# Shaping a minibinder for a Prevotella polymerase subunit

Our target was DNA polymerase subunit beta from an unclassified Prevotella, or possibly one domain of it. The site combined helices, strands and loops, with hydrophobic side chains lying beside charged ones.

Target sequence: MLDRAQTIEKLKSTREYLSEHYGVSSMLLFGSVARNEQKEDSDVDVCVEMKPNLFKQAGVKCYLQELLGCSVDVVRMRESMNQLFKQQILKYGVRVY

The starting binder, 63 residues long: MSKEDREELYRRAREVLAEAPGVRKVDGEGGEDYLSNLEVDDPNAEKRVVRAFAEIALEIANR

Backbone model:
Amino acid sequence: MLDRAQTIEKLKSTREYLSEHYGVSSMLLFGSVARNEQKEDSDVDVCVEMKPNLFKQAGVKCYLQELLGCSVDVVRMRESMNQLFKQQILKYGVRVY
Amino acid sequence: MSKEDREELYRRAREVLAEAPGVRKVDGEGGEDYLSNLEVDDPNAEKRVVRAFAEIALEIANR
């Protein structure tokens, strides 16, 4: 799997496409890749700002999985989010855009 | 997407949501399907629902 720096570089390249096709306005990388603790079978975890739409969110997942060549999980940033989970993303996550 | 494909997508999506905890309706963009204006409270359940939706959409698209 890609290392942390390679993952961030590829994710940065998605800004225009994801904004145009899925309404994504920001992205944070979090989880094991952001902490540089990934294993070969680790997921890439991203947290995005977008309007609520589970189908579009699944579309983002599919796009990123093809781009990165590994499993990607996509969560949506929102005020209703578990506050401890949100704090960990904001504290340990990497702003991609 | 054909009408039949859309109906199958919604049917399978409802099955996924019926098993997911903490699903609630939220205000989204106007004109979107009611299943698309839902959120799942727990992020781990959210990931599982999004994975399931992605798999269903890919299966339908590939036939």

Every structure and binding effect described here came from a prediction model, with nothing measured in a laboratory. Each design added binder mutations to the best sequence so far, which we'll call the parent.

## The second helix and neighboring strands

For R24H/F53L/A54I, predicted binding was much lower, so the start remained the parent. The binder's His24 barely reached target Ser80, which arginine had hydrogen-bonded, and its Leu53 kept target Leu54 but lost Phe55. Wider packing by binder Ile54 apparently could not compensate.

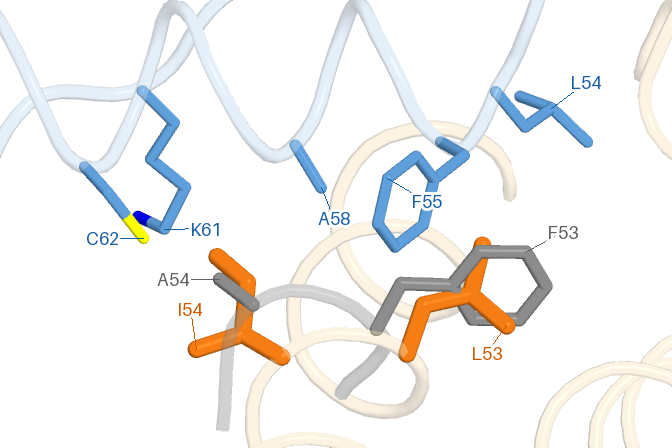
A54I and F53L appear near target Leu54, Phe55 and Lys61, with old side chains gray, new ones orange and target residues blue. In every panel, a dashed line is a polar contact in that particular model; some don't hold up in repeat predictions, and the text doesn't count them.

Due to R24F/L35T/K47T, the modelled interaction was severely undermined. The binder again lost its hydrogen bond from position 24, and its short, neutral Thr47 gave up lysine's salt bridge to target Asp45 and packing against Val75.

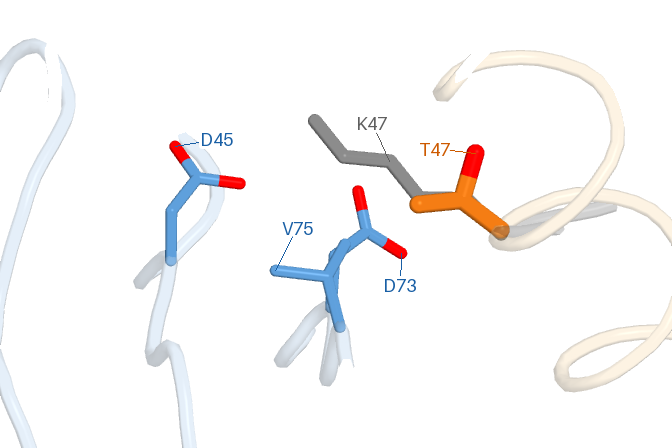
K47T is shown with target Asp45, Asp73 and Val75.

Against the parent, E29V/E39N/L58D was predicted to lose on binding. Binder Glu39 had formed salt bridges with target Arg76 and Arg78, whereas asparagine offered only a hydrogen bond to Arg76, probably a poorer match for that positive patch. Binder positions 29 and 58 lost their contacts.

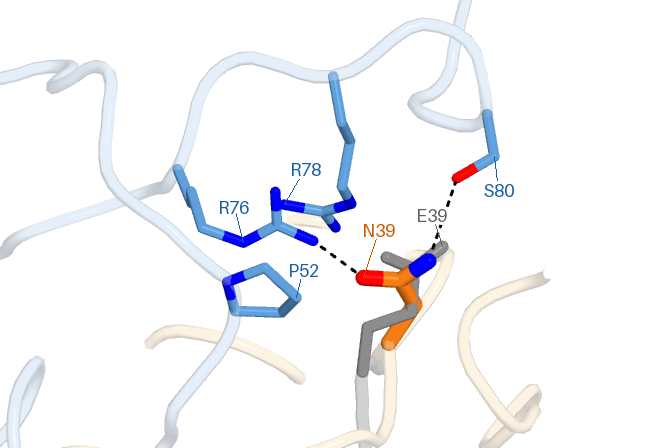
E39N appears with target Arg76, Arg78 and Ser80.

## Around the target's phenylalanines

Carrying L9M/P43V/A57M, the binder formed a stronger predicted interaction and became the parent. Its Met9 still lay against target Phe55, and its Met57 reached that ring where alanine had not. Binder Val43 added target Val75 to an existing contact with Phe85. Fuller hydrophobic coverage plausibly helped, though no mutation was tested alone.

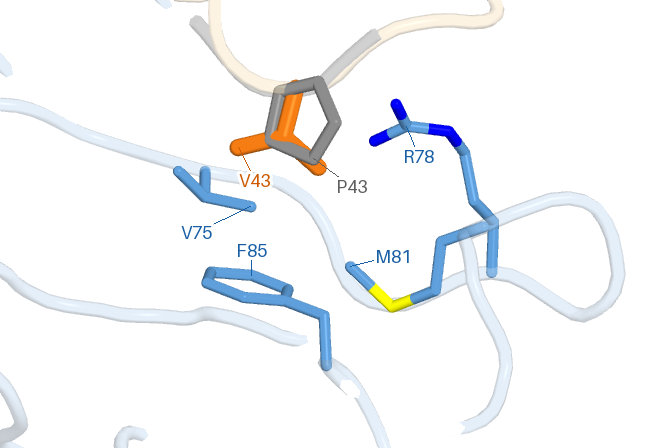
P43V is shown with target Val75, Met81 and Phe85.

Next came A13M/G30P, and predicted affinity improved, giving a new parent. In the binder's first helix, Met13 met target Phe55 as alanine had, with more nonpolar surface to offer. Binder Pro30 made no lasting contact, but may have stiffened its loop.

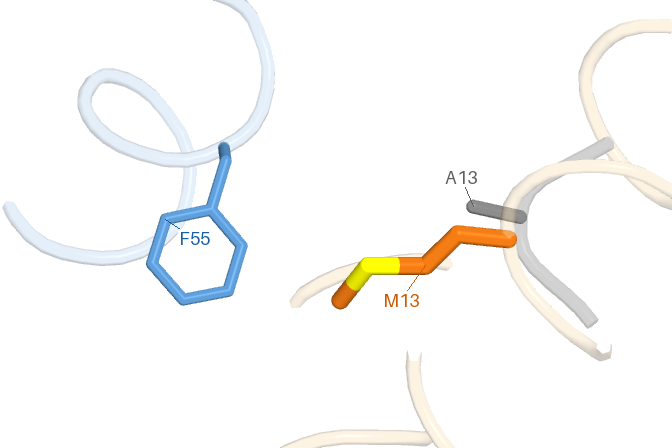
A13M appears beside target Phe55.

For modelled binding, M13R/R24S was very harmful. Binder Arg13 still touched target Phe55 but brought charge into a hydrophobic cluster, while binder Ser24 lost the hydrogen bond to target Ser80.

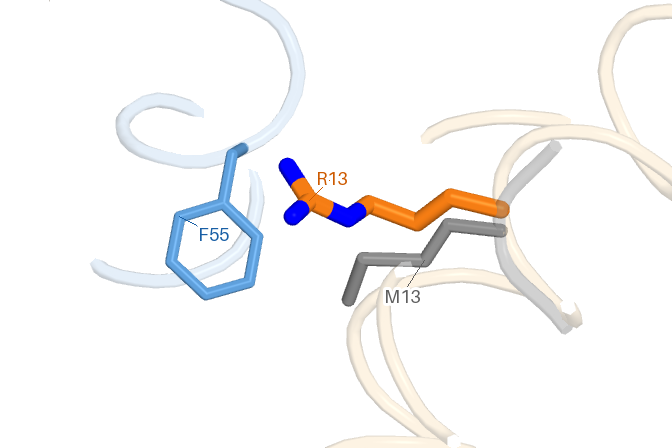
M13R is shown beside target Phe55.

For M9Y/L58V, computed binding was lower. Binder Tyr9 retained contact with target Phe55, and the binder's shorter Val58 only grazed target Cys62. Either the rigid ring or the looser packing could have been responsible.

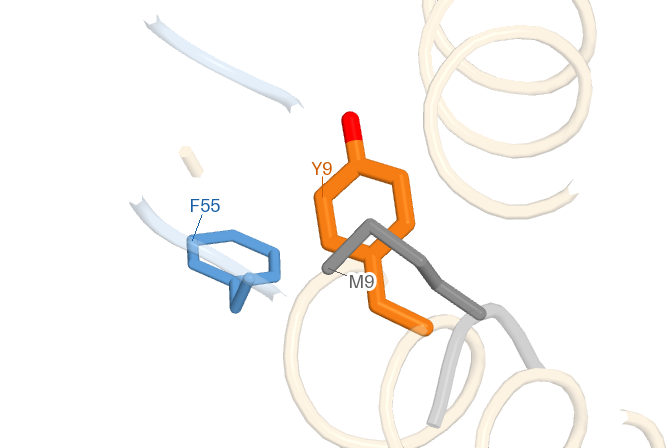
M9Y appears with target Phe55.

## Along the second helix and nearby loop

Due to R24T/R51M, the predicted interaction was greatly weakened. Binder Thr24 let go of target Ser80. Binder Met51 removed a positive charge near target Lys61, but also the salt bridges to Asp43 and Asp73, perhaps a poor trade.

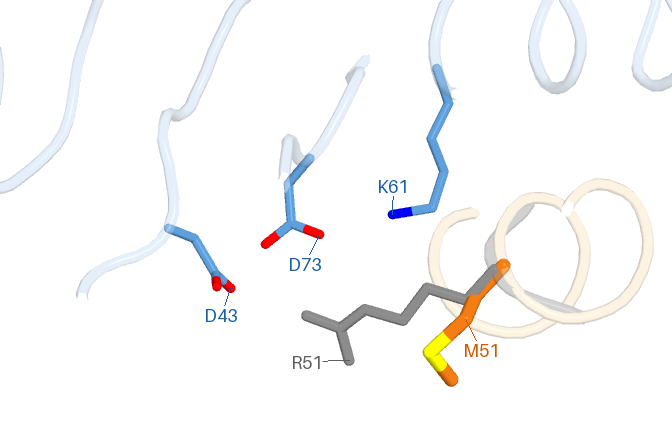
R51M is shown with target Asp43, Lys61 and Asp73.

Against the parent, E39L/V50L was expected to lose heavily on binding. Binder Leu39 settled against target Pro52, abandoning glutamate's links to Arg76, Arg78 and Ser80. The binder's larger Leu50 exchanged target Lys61 for Leu54, which may have shifted how the helices met.

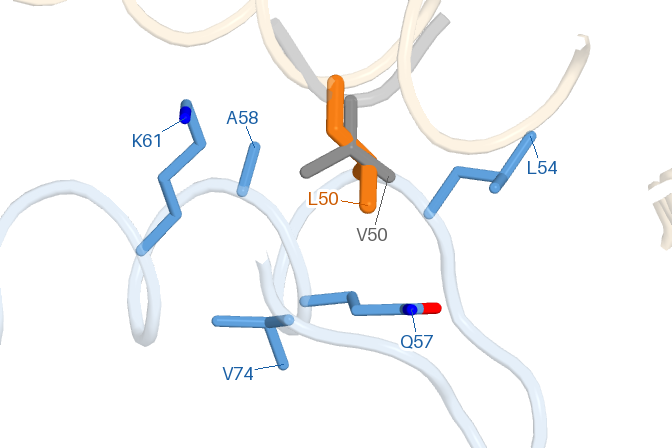
V50L appears among target Leu54, Gln57, Ala58 and Lys61.

Carrying D33E/A54T/M57A, the binder formed a weaker modelled interaction than the parent. Its Glu33 made no stable contact, and its Thr54 still met target Lys61. Restoring binder Ala57 removed packing against target Phe55 and Ala58, consistent with a useful role for methionine there.

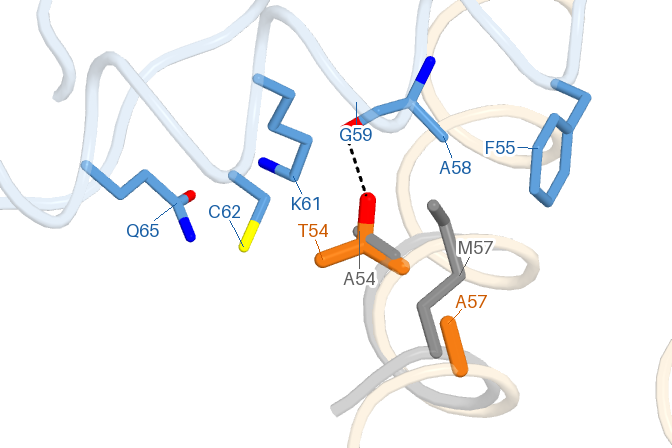
A54T and M57A are shown with target Phe55, Ala58 and Lys61.

Then came V43F/F53Y/A54Q, and predicted affinity worsened sharply. Binder Phe43 kept target Phe85 but lost Val75 and Met81, suggesting that a ring fitted less well than valine. Binder Tyr53 traded target Leu54 for Ala58, while binder Gln54 stayed against target Lys61.

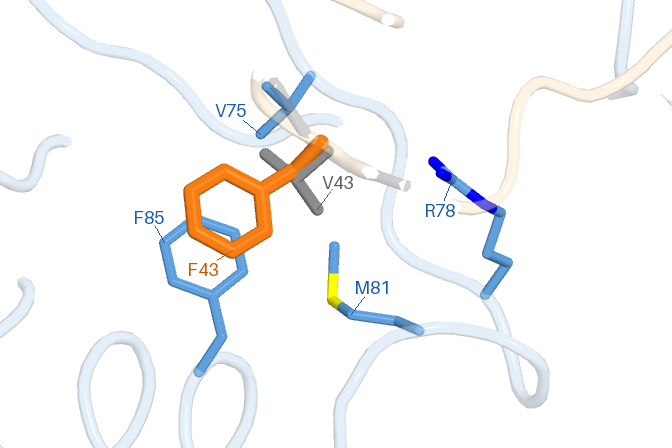
V43F appears with target Val75, Met81 and Phe85.

For computed binding, A20V/L35F made little difference, and the parent stayed. Binder Val20 remained off the interface. Binder Phe35 kept contact with target Phe55 and gained a backbone hydrogen bond to target Leu54, without evident benefit.

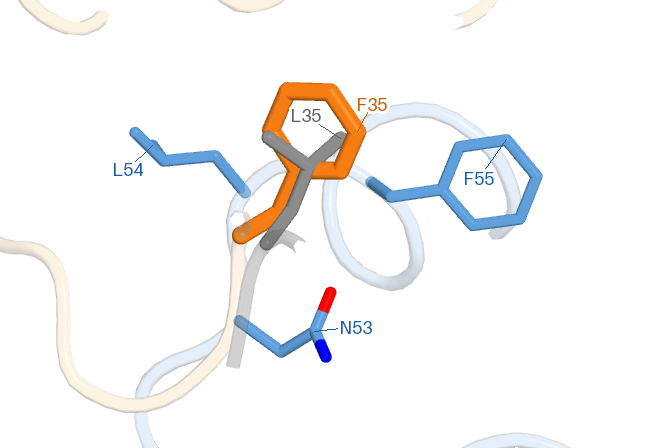
L35F is shown with target Asn53, Leu54 and Phe55.

For E29R/E32D/A54M, predicted binding held about steady, leaving the parent unchanged. Binder Arg29 turned a salt bridge with target Lys51 into a meeting of like charges, while binder Met54 reached beyond target Lys61 to Cys62 and Gln65. These effects may have cancelled, with binder Asp32 making no contact.

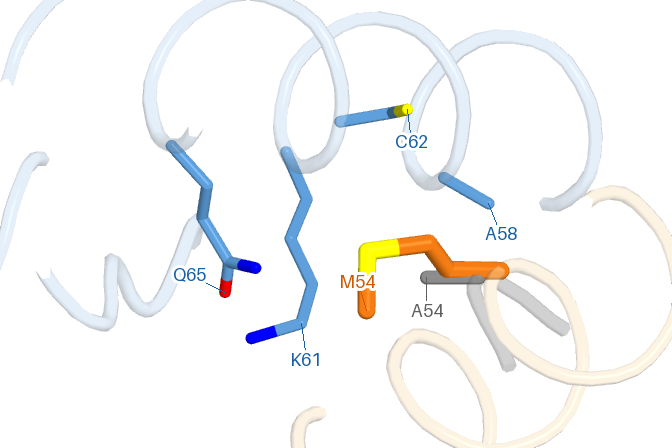
A54M appears with target Lys61, Cys62 and Gln65.

Due to D33M/L35I/A54V, the modelled interaction was undermined. In the binder's loop, neither Met33 nor Ile35 held onto the target, so leucine's contact with target Phe55 disappeared. Binder Val54 added target Ala58 and Cys62, but extra packing at this position again came without an overall gain.

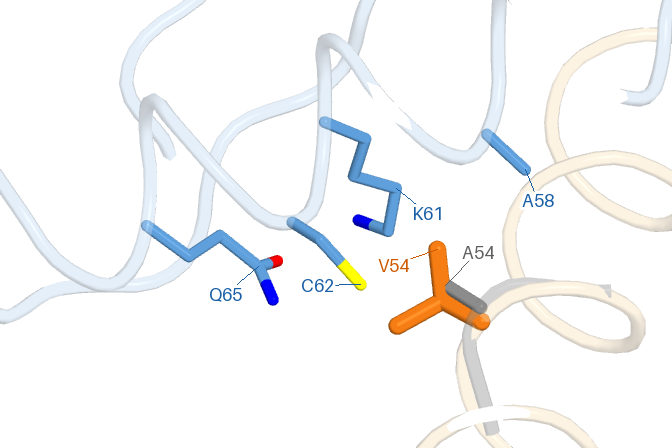
A54V is shown with target Ala58, Lys61 and Cys62.

## The middle of the interface and its rim

Against the parent, K47Q/V50E was predicted to lose badly on binding. The binder could not be placed reliably, so its new contacts were unknown. Plausibly, it suffered from losing the lysine that paired with target Asp45 and putting charge where valine had nestled against target Gln57, Ala58 and Lys61.

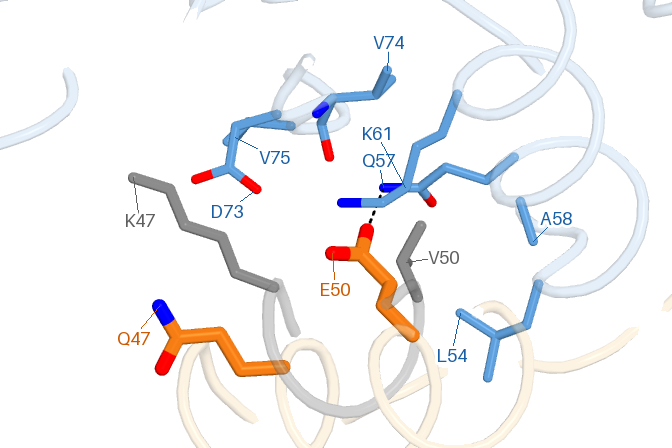
V50E and K47Q appear with target Gln57, Ala58, Lys61 and Asp73.

Carrying L38K/E46Q/V50R, the binder formed a far weaker predicted interaction, again with no trustworthy arrangement. Its Gln46 lacked the charge that had paired with target Arg78, while its Lys38 and Arg50 replaced hydrophobic side chains with long, charged ones that may not have fitted.

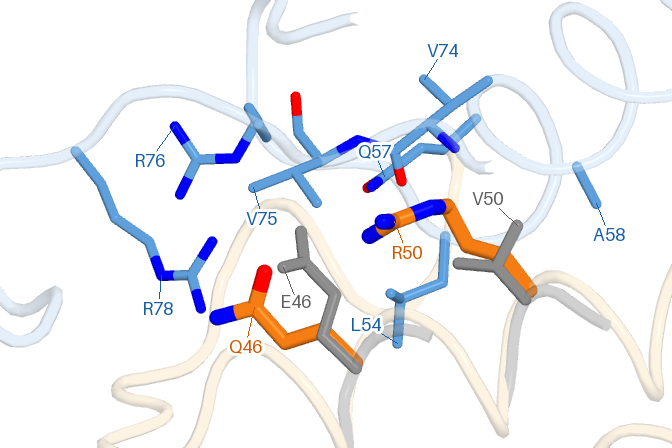
V50R and E46Q are overlaid on the parent's pose near target Gln57, Ala58 and Arg78.

With Y34P/L35F/L58V, predicted affinity improved, and this design became the parent. Binder Phe35 again made its backbone hydrogen bond to target Leu54, binder Asp33 gained packing against target Phe55, and binder Val58 scarcely reached target Cys62. L35F had appeared in a tie and L58V in a loss, so binder Pro34 may have helped by shaping the loop without touching the target. It was never tested alone, however.

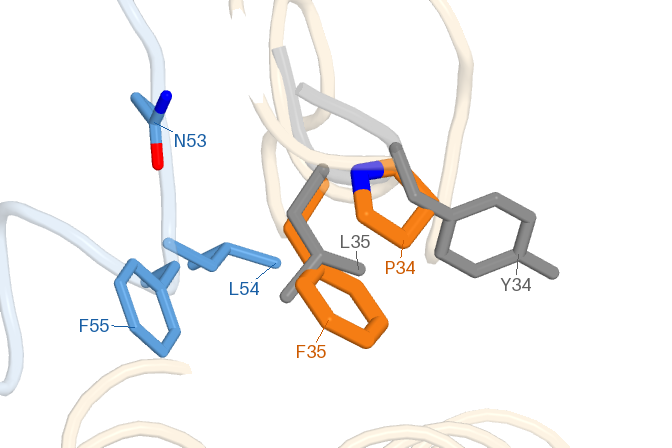
L35F and Y34P are shown with target Asn53, Leu54 and Phe55.

For modelled binding, D33V/V40E/E46W was very harmful, and no dependable pose emerged. In the parent, Asp33 had hydrogen-bonded target Asn53, Val40 had rested against target Leu54, and Glu46 had linked target Gln57, Arg76 and Arg78. Each mutation swapped charged and hydrophobic character, presumably mismatching those partners.

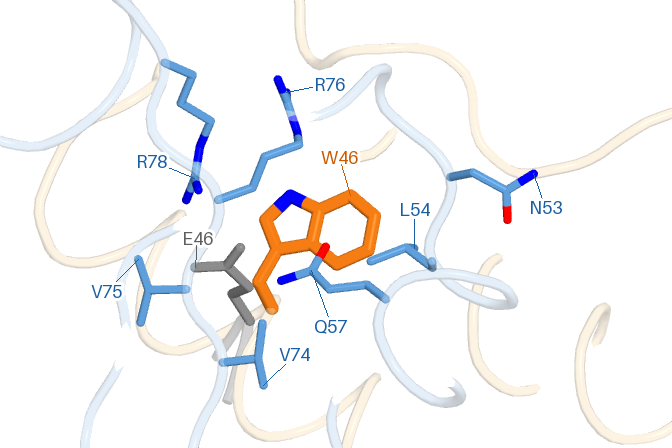
E46W is overlaid on the parent's pose near target Gln57, Arg76 and Arg78.

For E46S/K47W, predicted binding was much lower. Binder Ser46 kept none of glutamate's contacts. Binder Trp47 lay against target Val75 and Phe85 but gave up the salt bridge to Asp45, and its bulk apparently could not replace the lost polar network.

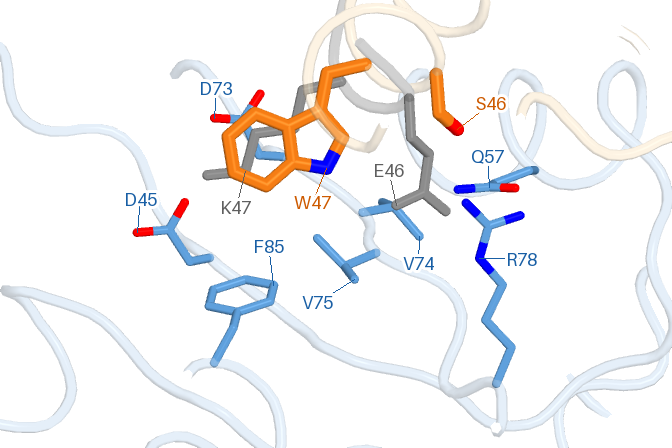
K47W and E46S appear with target Asp45, Val75, Arg78 and Phe85.

## The whole interface

The best design overall came from the Y34P/L35F/L58V step and also carried L9M/P43V/A57M and A13M/G30P. It was predicted to bind far better than the start, with a confidently modelled interface.

Final sequence: MSKEDREEMYRRMREVLAEAPGVRKVDGEPGEDPFSNLEVDDVNAEKRVVRAFAEIMVEIANR

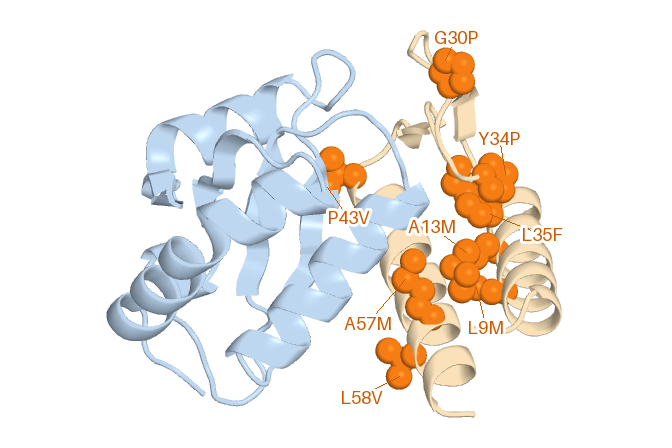
The final complex shows the target in pale blue and the binder in pale orange, with side chains that differ from the start as orange spheres.

So what did this target want? The predictions favored a hydrophobic enclosure for target Phe55, built from binder Met9, Tyr10, Met13, Phe35, Phe53 and Met57. They favored compact valines at binder positions 43 and 50, and a proline-containing loop whose backbone hydrogen-bonded to target Pro52 and Leu54.

They also favored keeping the polar partnerships: binder Glu39 and Glu46 facing target Arg76 and Arg78, binder Lys47 and Arg51 facing target Asp45 and Asp73, and binder Arg24 reaching target Ser80. Every design that replaced one of those binder residues fared worse, though always alongside other mutations.

With that same caution, the predictions argued against charge at binder positions 13, 40 and 50, a bulky ring at 43, or replacing its Phe53. Enlarging binder Ala54 never came with a gain, a reminder that touching more of the target did not by itself improve predicted binding.